Minibinder substitutions against a Flavobacteriaceae thioesterase family protein

The target is a thioesterase family protein from Flavobacteriaceae.

Target sequence: MFHTKKITVSSTDLDDLGHVNNVRYVEWIQEISKEHWQSVVNGNSIASYIWVVRNHNITYYSPAYLGDVLELTTKILSTKGALSNRQVEMKNLNTQEKVVTSLTSWCLLHPETLLPTRVPNEIQNLFNN

Starting binder sequence: VHHPDFYYIDFLGKIKFLKKDGEYYYYDLVVLYYDLKTKKIKEGIAYLKLKGNKLNVTYDLSN

Every structure and every effect on binding described here is a computational prediction, not a measurement.

Trial 1. The starting binder is the first baseline, the best design so far against which a trial is judged. H3→M replaces a loop histidine that only grazes target Q38. The substitution is predicted to be neutral and is not kept. Methionine finds no lasting partner on the target, so little appears to be gained or lost.

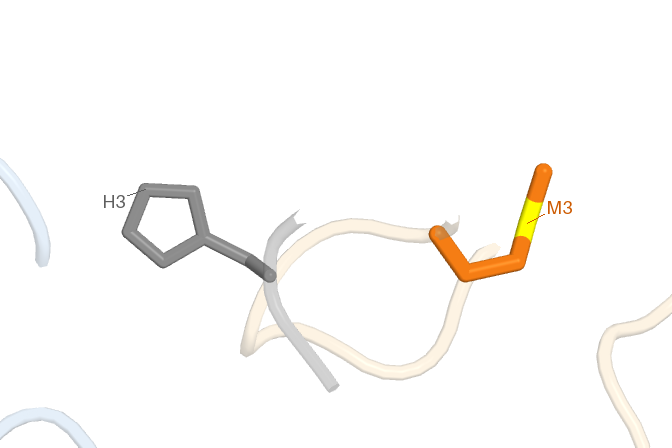
H3→M with the old binder overlaid on the new pose, old side chain gray and new orange; target residues, otherwise blue, are too distant to draw. Here and below, any dashes link polar atoms that lie close in one sampled model; the description keeps to bonds found in a majority of the models.

Trial 2. L55→V shortens a side chain in the binder's fourth strand, where leucine pairs its backbone with target I58 and rests against target I58 and Y60. Predicted affinity is far lower, and the baseline stands. The binder can no longer be placed reliably, perhaps because valine lacks the reach to cover these hydrophobic neighbours.

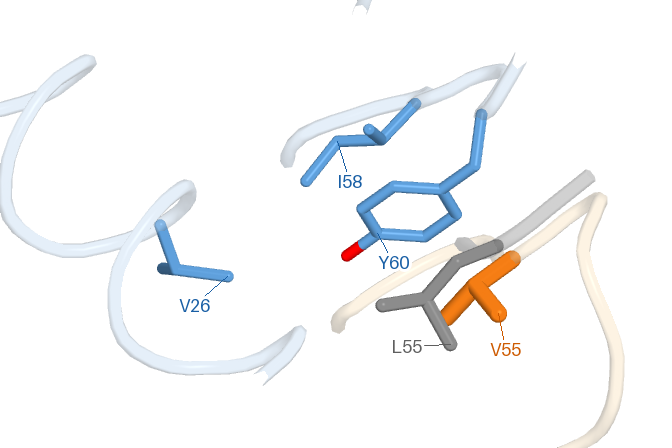
Binder L55→V with target V26, I58 and Y60.

Trial 3. D5→N removes the charge from a loop residue in marginal contact with target W37, A47, Y49, I50 and W51. This is predicted to improve binding and becomes the baseline. Asparagine lies against target W37, hydrogen bonds to the backbone of target A47 and pairs its own backbone with target W51. Unlike aspartate, its amide can donate a hydrogen bond, which probably helps the loop settle among carbonyls and aromatic rings.

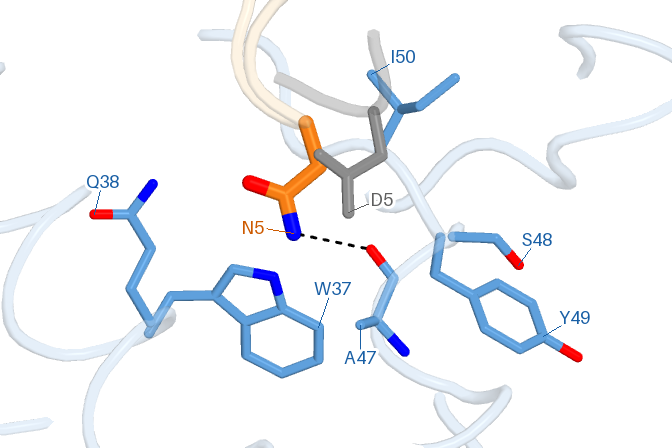
Binder D5→N with target W37, Q38 and A47 through I50.

Trial 4. N53→V alters the loop just before the fourth strand, where asparagine bonds to the backbone of target Y60 through both its main chain and its side chain. The substitution is predicted to be strongly deleterious and is dropped. No dependable binding mode emerges. A nonpolar, β-branched residue may be ill suited to the backbone shape needed here.

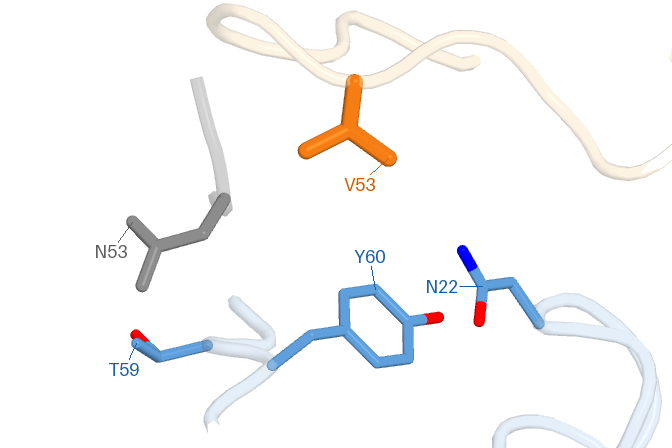
Binder N53→V, overlaid on the baseline pose, with target N22, T59 and Y60.

Trial 5. L55→S puts a small polar residue in place of the leucine that covers target I58 and Y60. It is predicted to impair binding severely, so leucine stays. The binder's position becomes uncertain. Serine and valine can both form backbone hydrogen bonds, so their shared outcome suggests that strand pairing needs the support of leucine's hydrophobic packing.

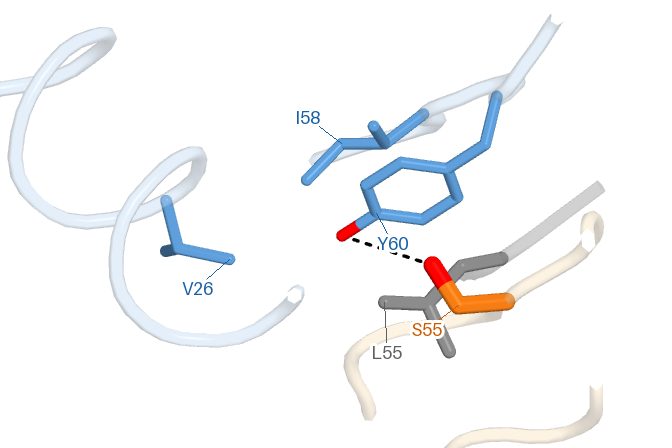
Binder L55→S with target V26, I58 and Y60.

Trial 6. Y7→H + I15→P + L29→I changes a tyrosine that leans on target V52 and pairs its backbone with target W51, along with two residues that skim target V23. Predicted affinity is about the same, and none is carried forward. Binder H7 keeps the tyrosine's contacts and adds target I50, binder P15 still skims target V23, and binder I29 has no stable contact. Binder N5 also gains packing against target S48, and binder Y8 against target Q30 and K34, but the added contacts bring no predicted advantage.

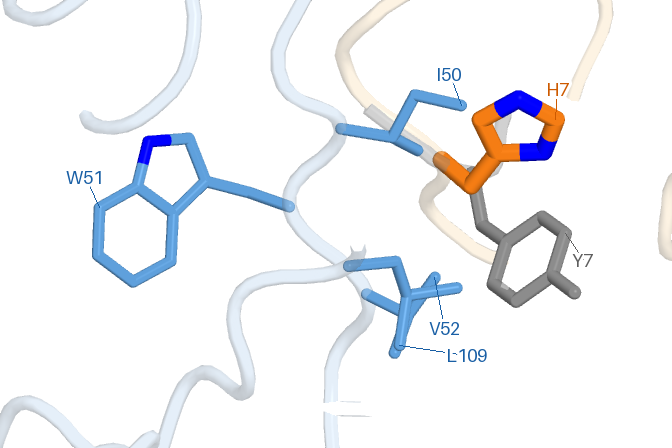
Binder Y7→H with target I50, W51, V52 and L109.

Trial 7. N5→S + K14→D + D28→E replaces the asparagine that engages target W37, A47 and W51, plus two residues with no persistent target contact. The combination is predicted to be highly deleterious and is discarded. It yields no trustworthy complex. Serine may be too short to stand in for asparagine, but the charge reversal at binder position 14 or the longer acid at 28 could also be responsible.

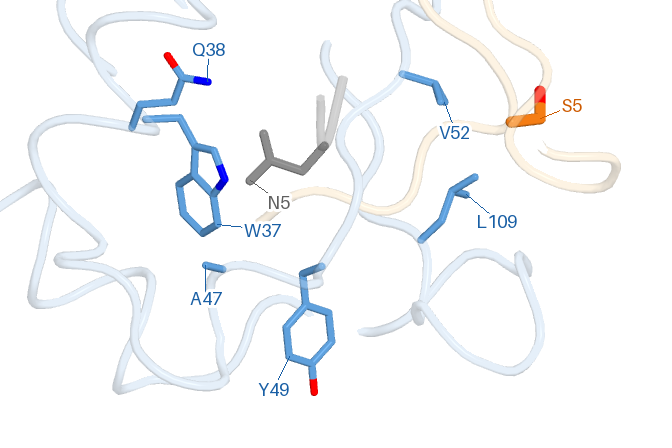
Binder N5→S, overlaid on the baseline pose, with target W37, Q38, A47 and Y49.

Trial 8. F6→M + L55→Y + V57→M changes both the N-terminal loop and the fourth strand. Binder F6 nestles among target S33, K34, W37, W51 and W106, binder L55 covers target I58 and Y60, and binder V57 pairs with and rests against target H56. Predicted affinity is much lower, leaving the baseline in place. The binding mode is unresolved, and because each substitution alters a well-engaged residue, none can be singled out.

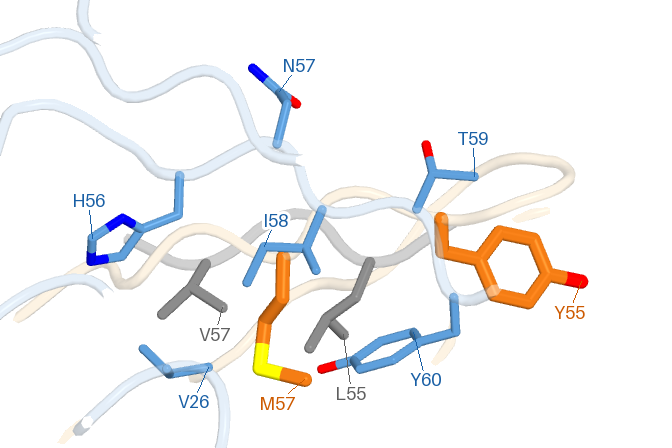
Binder L55→Y + V57→M, overlaid on the baseline pose, with target V26 and H56 through Y60.

Trial 9. I9→P replaces a loop isoleucine that only brushes target Q30 in the baseline. It is predicted to improve binding greatly and is carried forward alongside D5→N. The proline backbone hydrogen bonds to target Q30, and binder Y8 now packs against that residue too. Binder Y7 shifts from target V52 to I50 and gains a backbone bond with target V53. Proline restricts backbone rotation, so it plausibly holds the loop in a shape that fits the target.

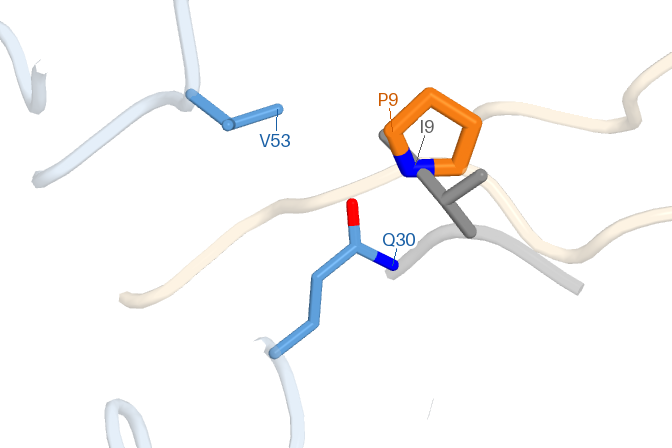
Binder I9→P with target Q30 and V53.

Trial 10. L18→I changes a residue in the binder's first strand that has no regular contact with the target. The effect is predicted to be neutral, and the baseline is retained. Isoleucine also stays out of the interface, which likely explains the result, although binder L29 now rests against target V23.

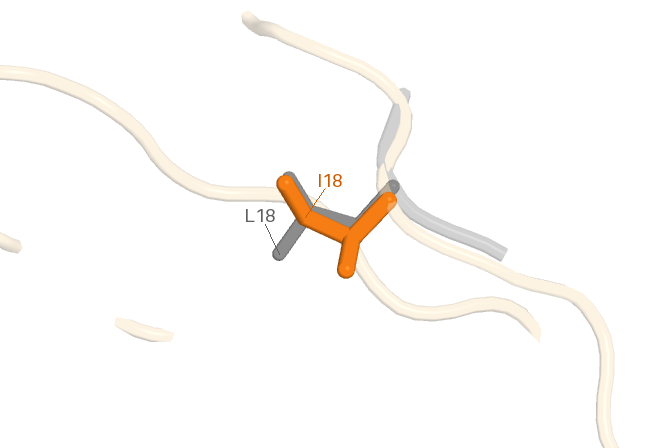
Binder L18→I, with no target residue near enough to draw.

Trial 11. N5→T + Y7→P + I15→P alters three loop residues. Binder N5 bonds to the backbones of target A47 and W51 and touches target S48 and I50; binder Y7 lies on target I50 and pairs with target W51 and V53; binder I15 grazes target V23. The set is predicted to be beneficial, and all three join the baseline. Threonine hydrogen bonds to target W37, packs against target S48 and Y49, and keeps the pairing with target W51. Binder P7 stays on target I50 without the tyrosine's backbone bonds, while binder P15 and L29 settle against target V23. Binder H3 gains a hydrogen bond to target Q38, and binder P9 takes over from Y8 against target V53. Stiffer loops may outweigh the lost bonds, but no single substitution can be credited.

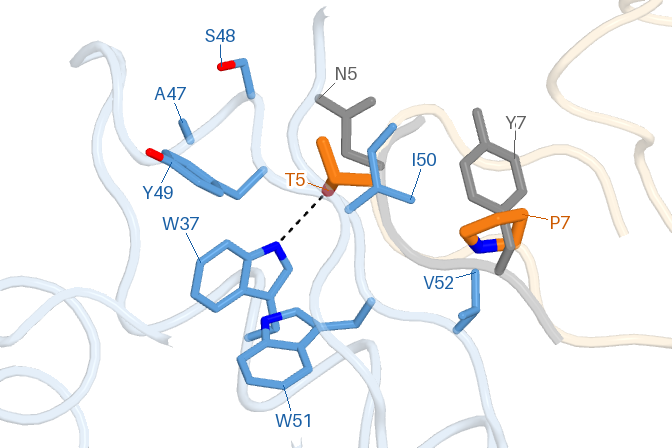
Binder N5→T + Y7→P with target W37 and A47 through V52.

Trial 12. Y8→F + L36→Y + N53→M spans three patches: binder Y8 meets target Q30, E31, K34 and W106, binder L36 meets target I50 and L114, and binder N53 bonds to the backbone of target Y60. Together they are predicted to impair binding sharply, and none is kept. No reliable pose results. Another nonpolar residue at binder position 53 echoes trial 4, though the lost hydroxyl at 8 or added bulk at 36 may contribute.

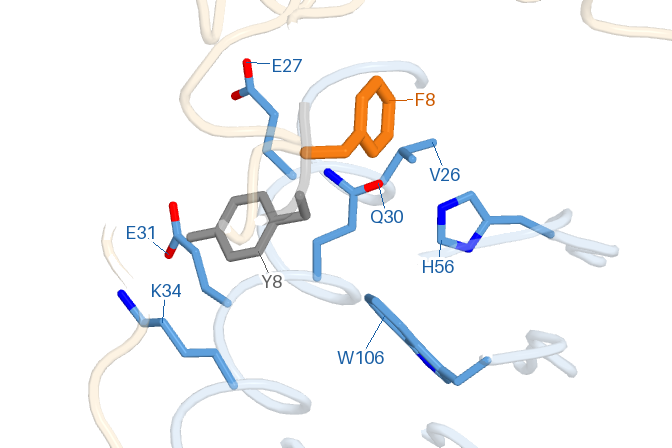
Binder Y8→F, overlaid on the baseline pose, with target Q30, E31, K34 and W106.

Trial 13. H3→I + Y8→S + L55→W replaces the histidine that touches target K34 and bonds to target Q38, the tyrosine lying along the same target helix, and the leucine over target I58 and Y60. Predicted affinity falls far below that of the baseline, which stands. The variant has no well-defined place on the target. Tryptophan may be too large for the leucine's site, but lost helix contacts are also a possible cause.

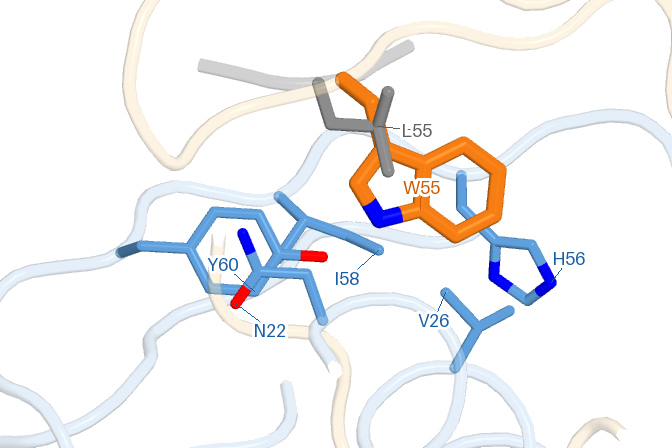
Binder L55→W, overlaid on the baseline pose, with target V26, H56, I58 and Y60.

Trial 14. F11→I + K14→R + N56→E changes a phenylalanine seated on target V23, V26 and E27, a lysine just reaching target D16, and an asparagine bonded to target N57 and the backbone of target H56. The set is predicted to be strongly deleterious and is not adopted. Isoleucine keeps the same partners and arginine forms a salt bridge with target D16, but glutamate only skims target N55, H56 and N57. Binder T5 also loses target W37 and Y49, and binder P9 loses target V53. The salt bridge apparently cannot offset these losses, whichever substitution causes them.

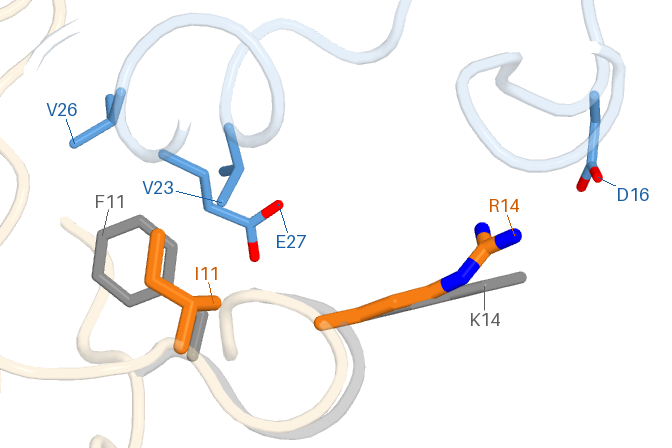
Binder F11→I + K14→R with target D16, V23, V26 and E27.

Trial 15. Y8→N removes the ring that lies against target Q30, E31, K34 and W106. Predicted affinity is essentially unchanged, and tyrosine stays. Asparagine packs against target Q30 and hydrogen bonds to its backbone, while binder H3 loses its packing with target Q38. The new bond may compensate for the smaller contact surface, or the ring may contribute less than its contacts suggest.

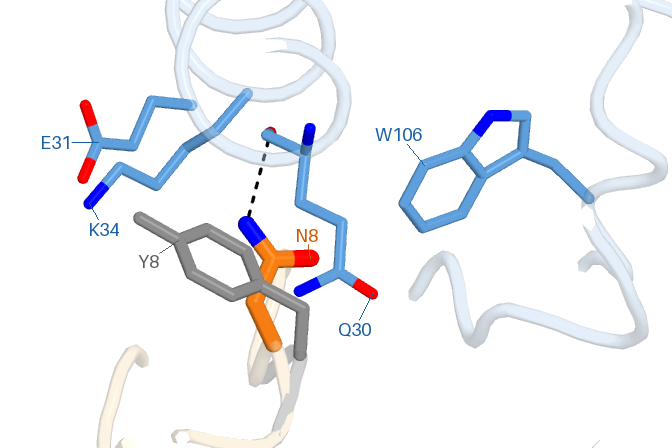
Binder Y8→N with target Q30, E31, K34 and W106.

Trial 16. N53→I replaces the asparagine bonded to the backbone of target Y60. It is predicted to impair binding greatly and is set aside. As with valine, the complex cannot be modelled with confidence, strengthening the inference that this loop position disfavors nonpolar, β-branched side chains.

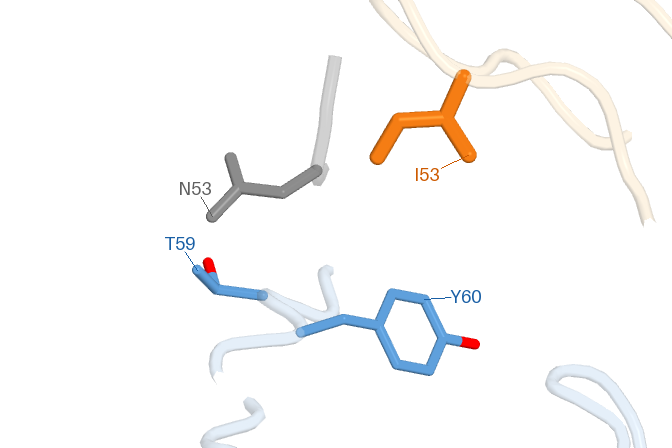
Binder N53→I, overlaid on the baseline pose, with target T59 and Y60.

Trial 17. N53→H exchanges the same asparagine, with its bonds to target Y60, for histidine. This is predicted to be neutral, so the baseline holds. Histidine keeps the backbone pairing but not the side-chain bond, and binder H3 lets go of target Q38. That side-chain bond therefore seems dispensable. What asparagine and histidine share, and valine and isoleucine lack, is polarity and an unbranched β-carbon, either of which may matter more.

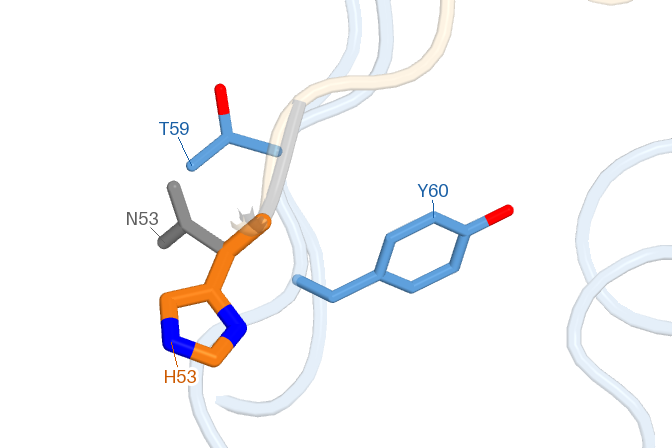
Binder N53→H with target T59 and Y60.

Trial 18. L29→M changes a leucine in the binder's second strand that rests on target V23. Predicted affinity is about level with the baseline, and leucine is retained. Methionine makes the same contact, while binder P15 loses its packing there. This patch seems to accept hydrophobic side chains of differing shape.

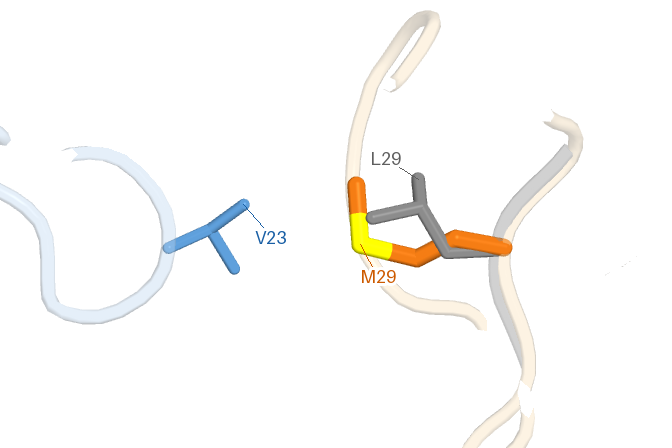
Binder L29→M with target V23.

Trial 19. N56→T replaces the fourth-strand asparagine that bonds to target N57 and the backbone of target H56. The substitution is predicted to be neutral and is not carried forward. Threonine keeps only the bond to target N57, and its preference for strands may make up the difference.

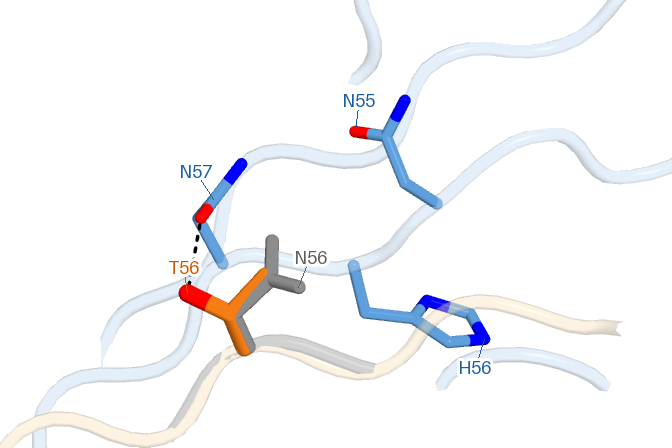
Binder N56→T with target N55, H56 and N57.

The best design is the baseline set in trial 11, with a confidently modelled interface and far higher predicted affinity than the start. It carries D5→T (by way of asparagine) + Y7→P + I9→P + I15→P.

Final binder sequence: VHHPTFPYPDFLGKPKFLKKDGEYYYYDLVVLYYDLKTKKIKEGIAYLKLKGNKLNVTYDLSN

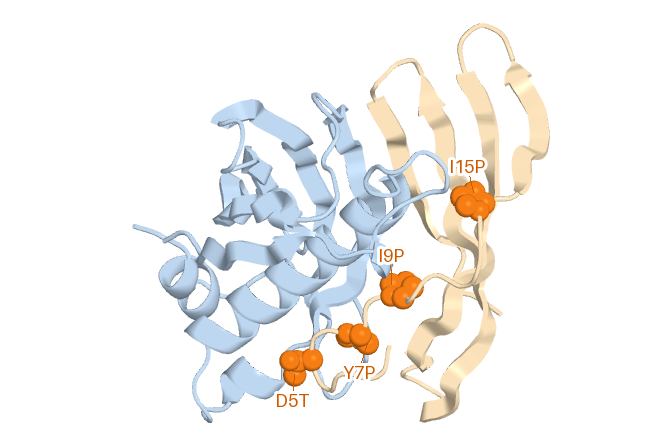
The final complex, with the target pale blue, the binder pale orange and side chains that differ from the start as orange spheres.

The predictions favor a binder that holds this target with both a strand and a loop. Binder positions 53 to 57 pair with the target strand from H56 to Y60, and binder Y59 adds hydrogen bonds to target Q30 and H56. Leucine is favored at binder position 55, asparagine or histidine at 53, and a neutral hydrogen-bonding residue, asparagine or threonine, at 56.

In the binder's loop, the predictions favor an uncharged polar residue at 5, near target W37 and W51, and above all proline at 9, beside target Q30. Prolines at binder positions 7 and 15 are supported only as part of a combination. Binder F6, F11 and L36 supply hydrophobic packing, though none is tested alone, while binder positions 3, 8, 18 and 29 each tolerate a change.

The clearest things to avoid in the binder are valine or serine at 55 and valine or isoleucine at 53, and aspartate at 5 is less favored than asparagine. Large aromatics at 55 and glutamate at 56 also warrant caution, although their predicted penalties come only from combined substitutions.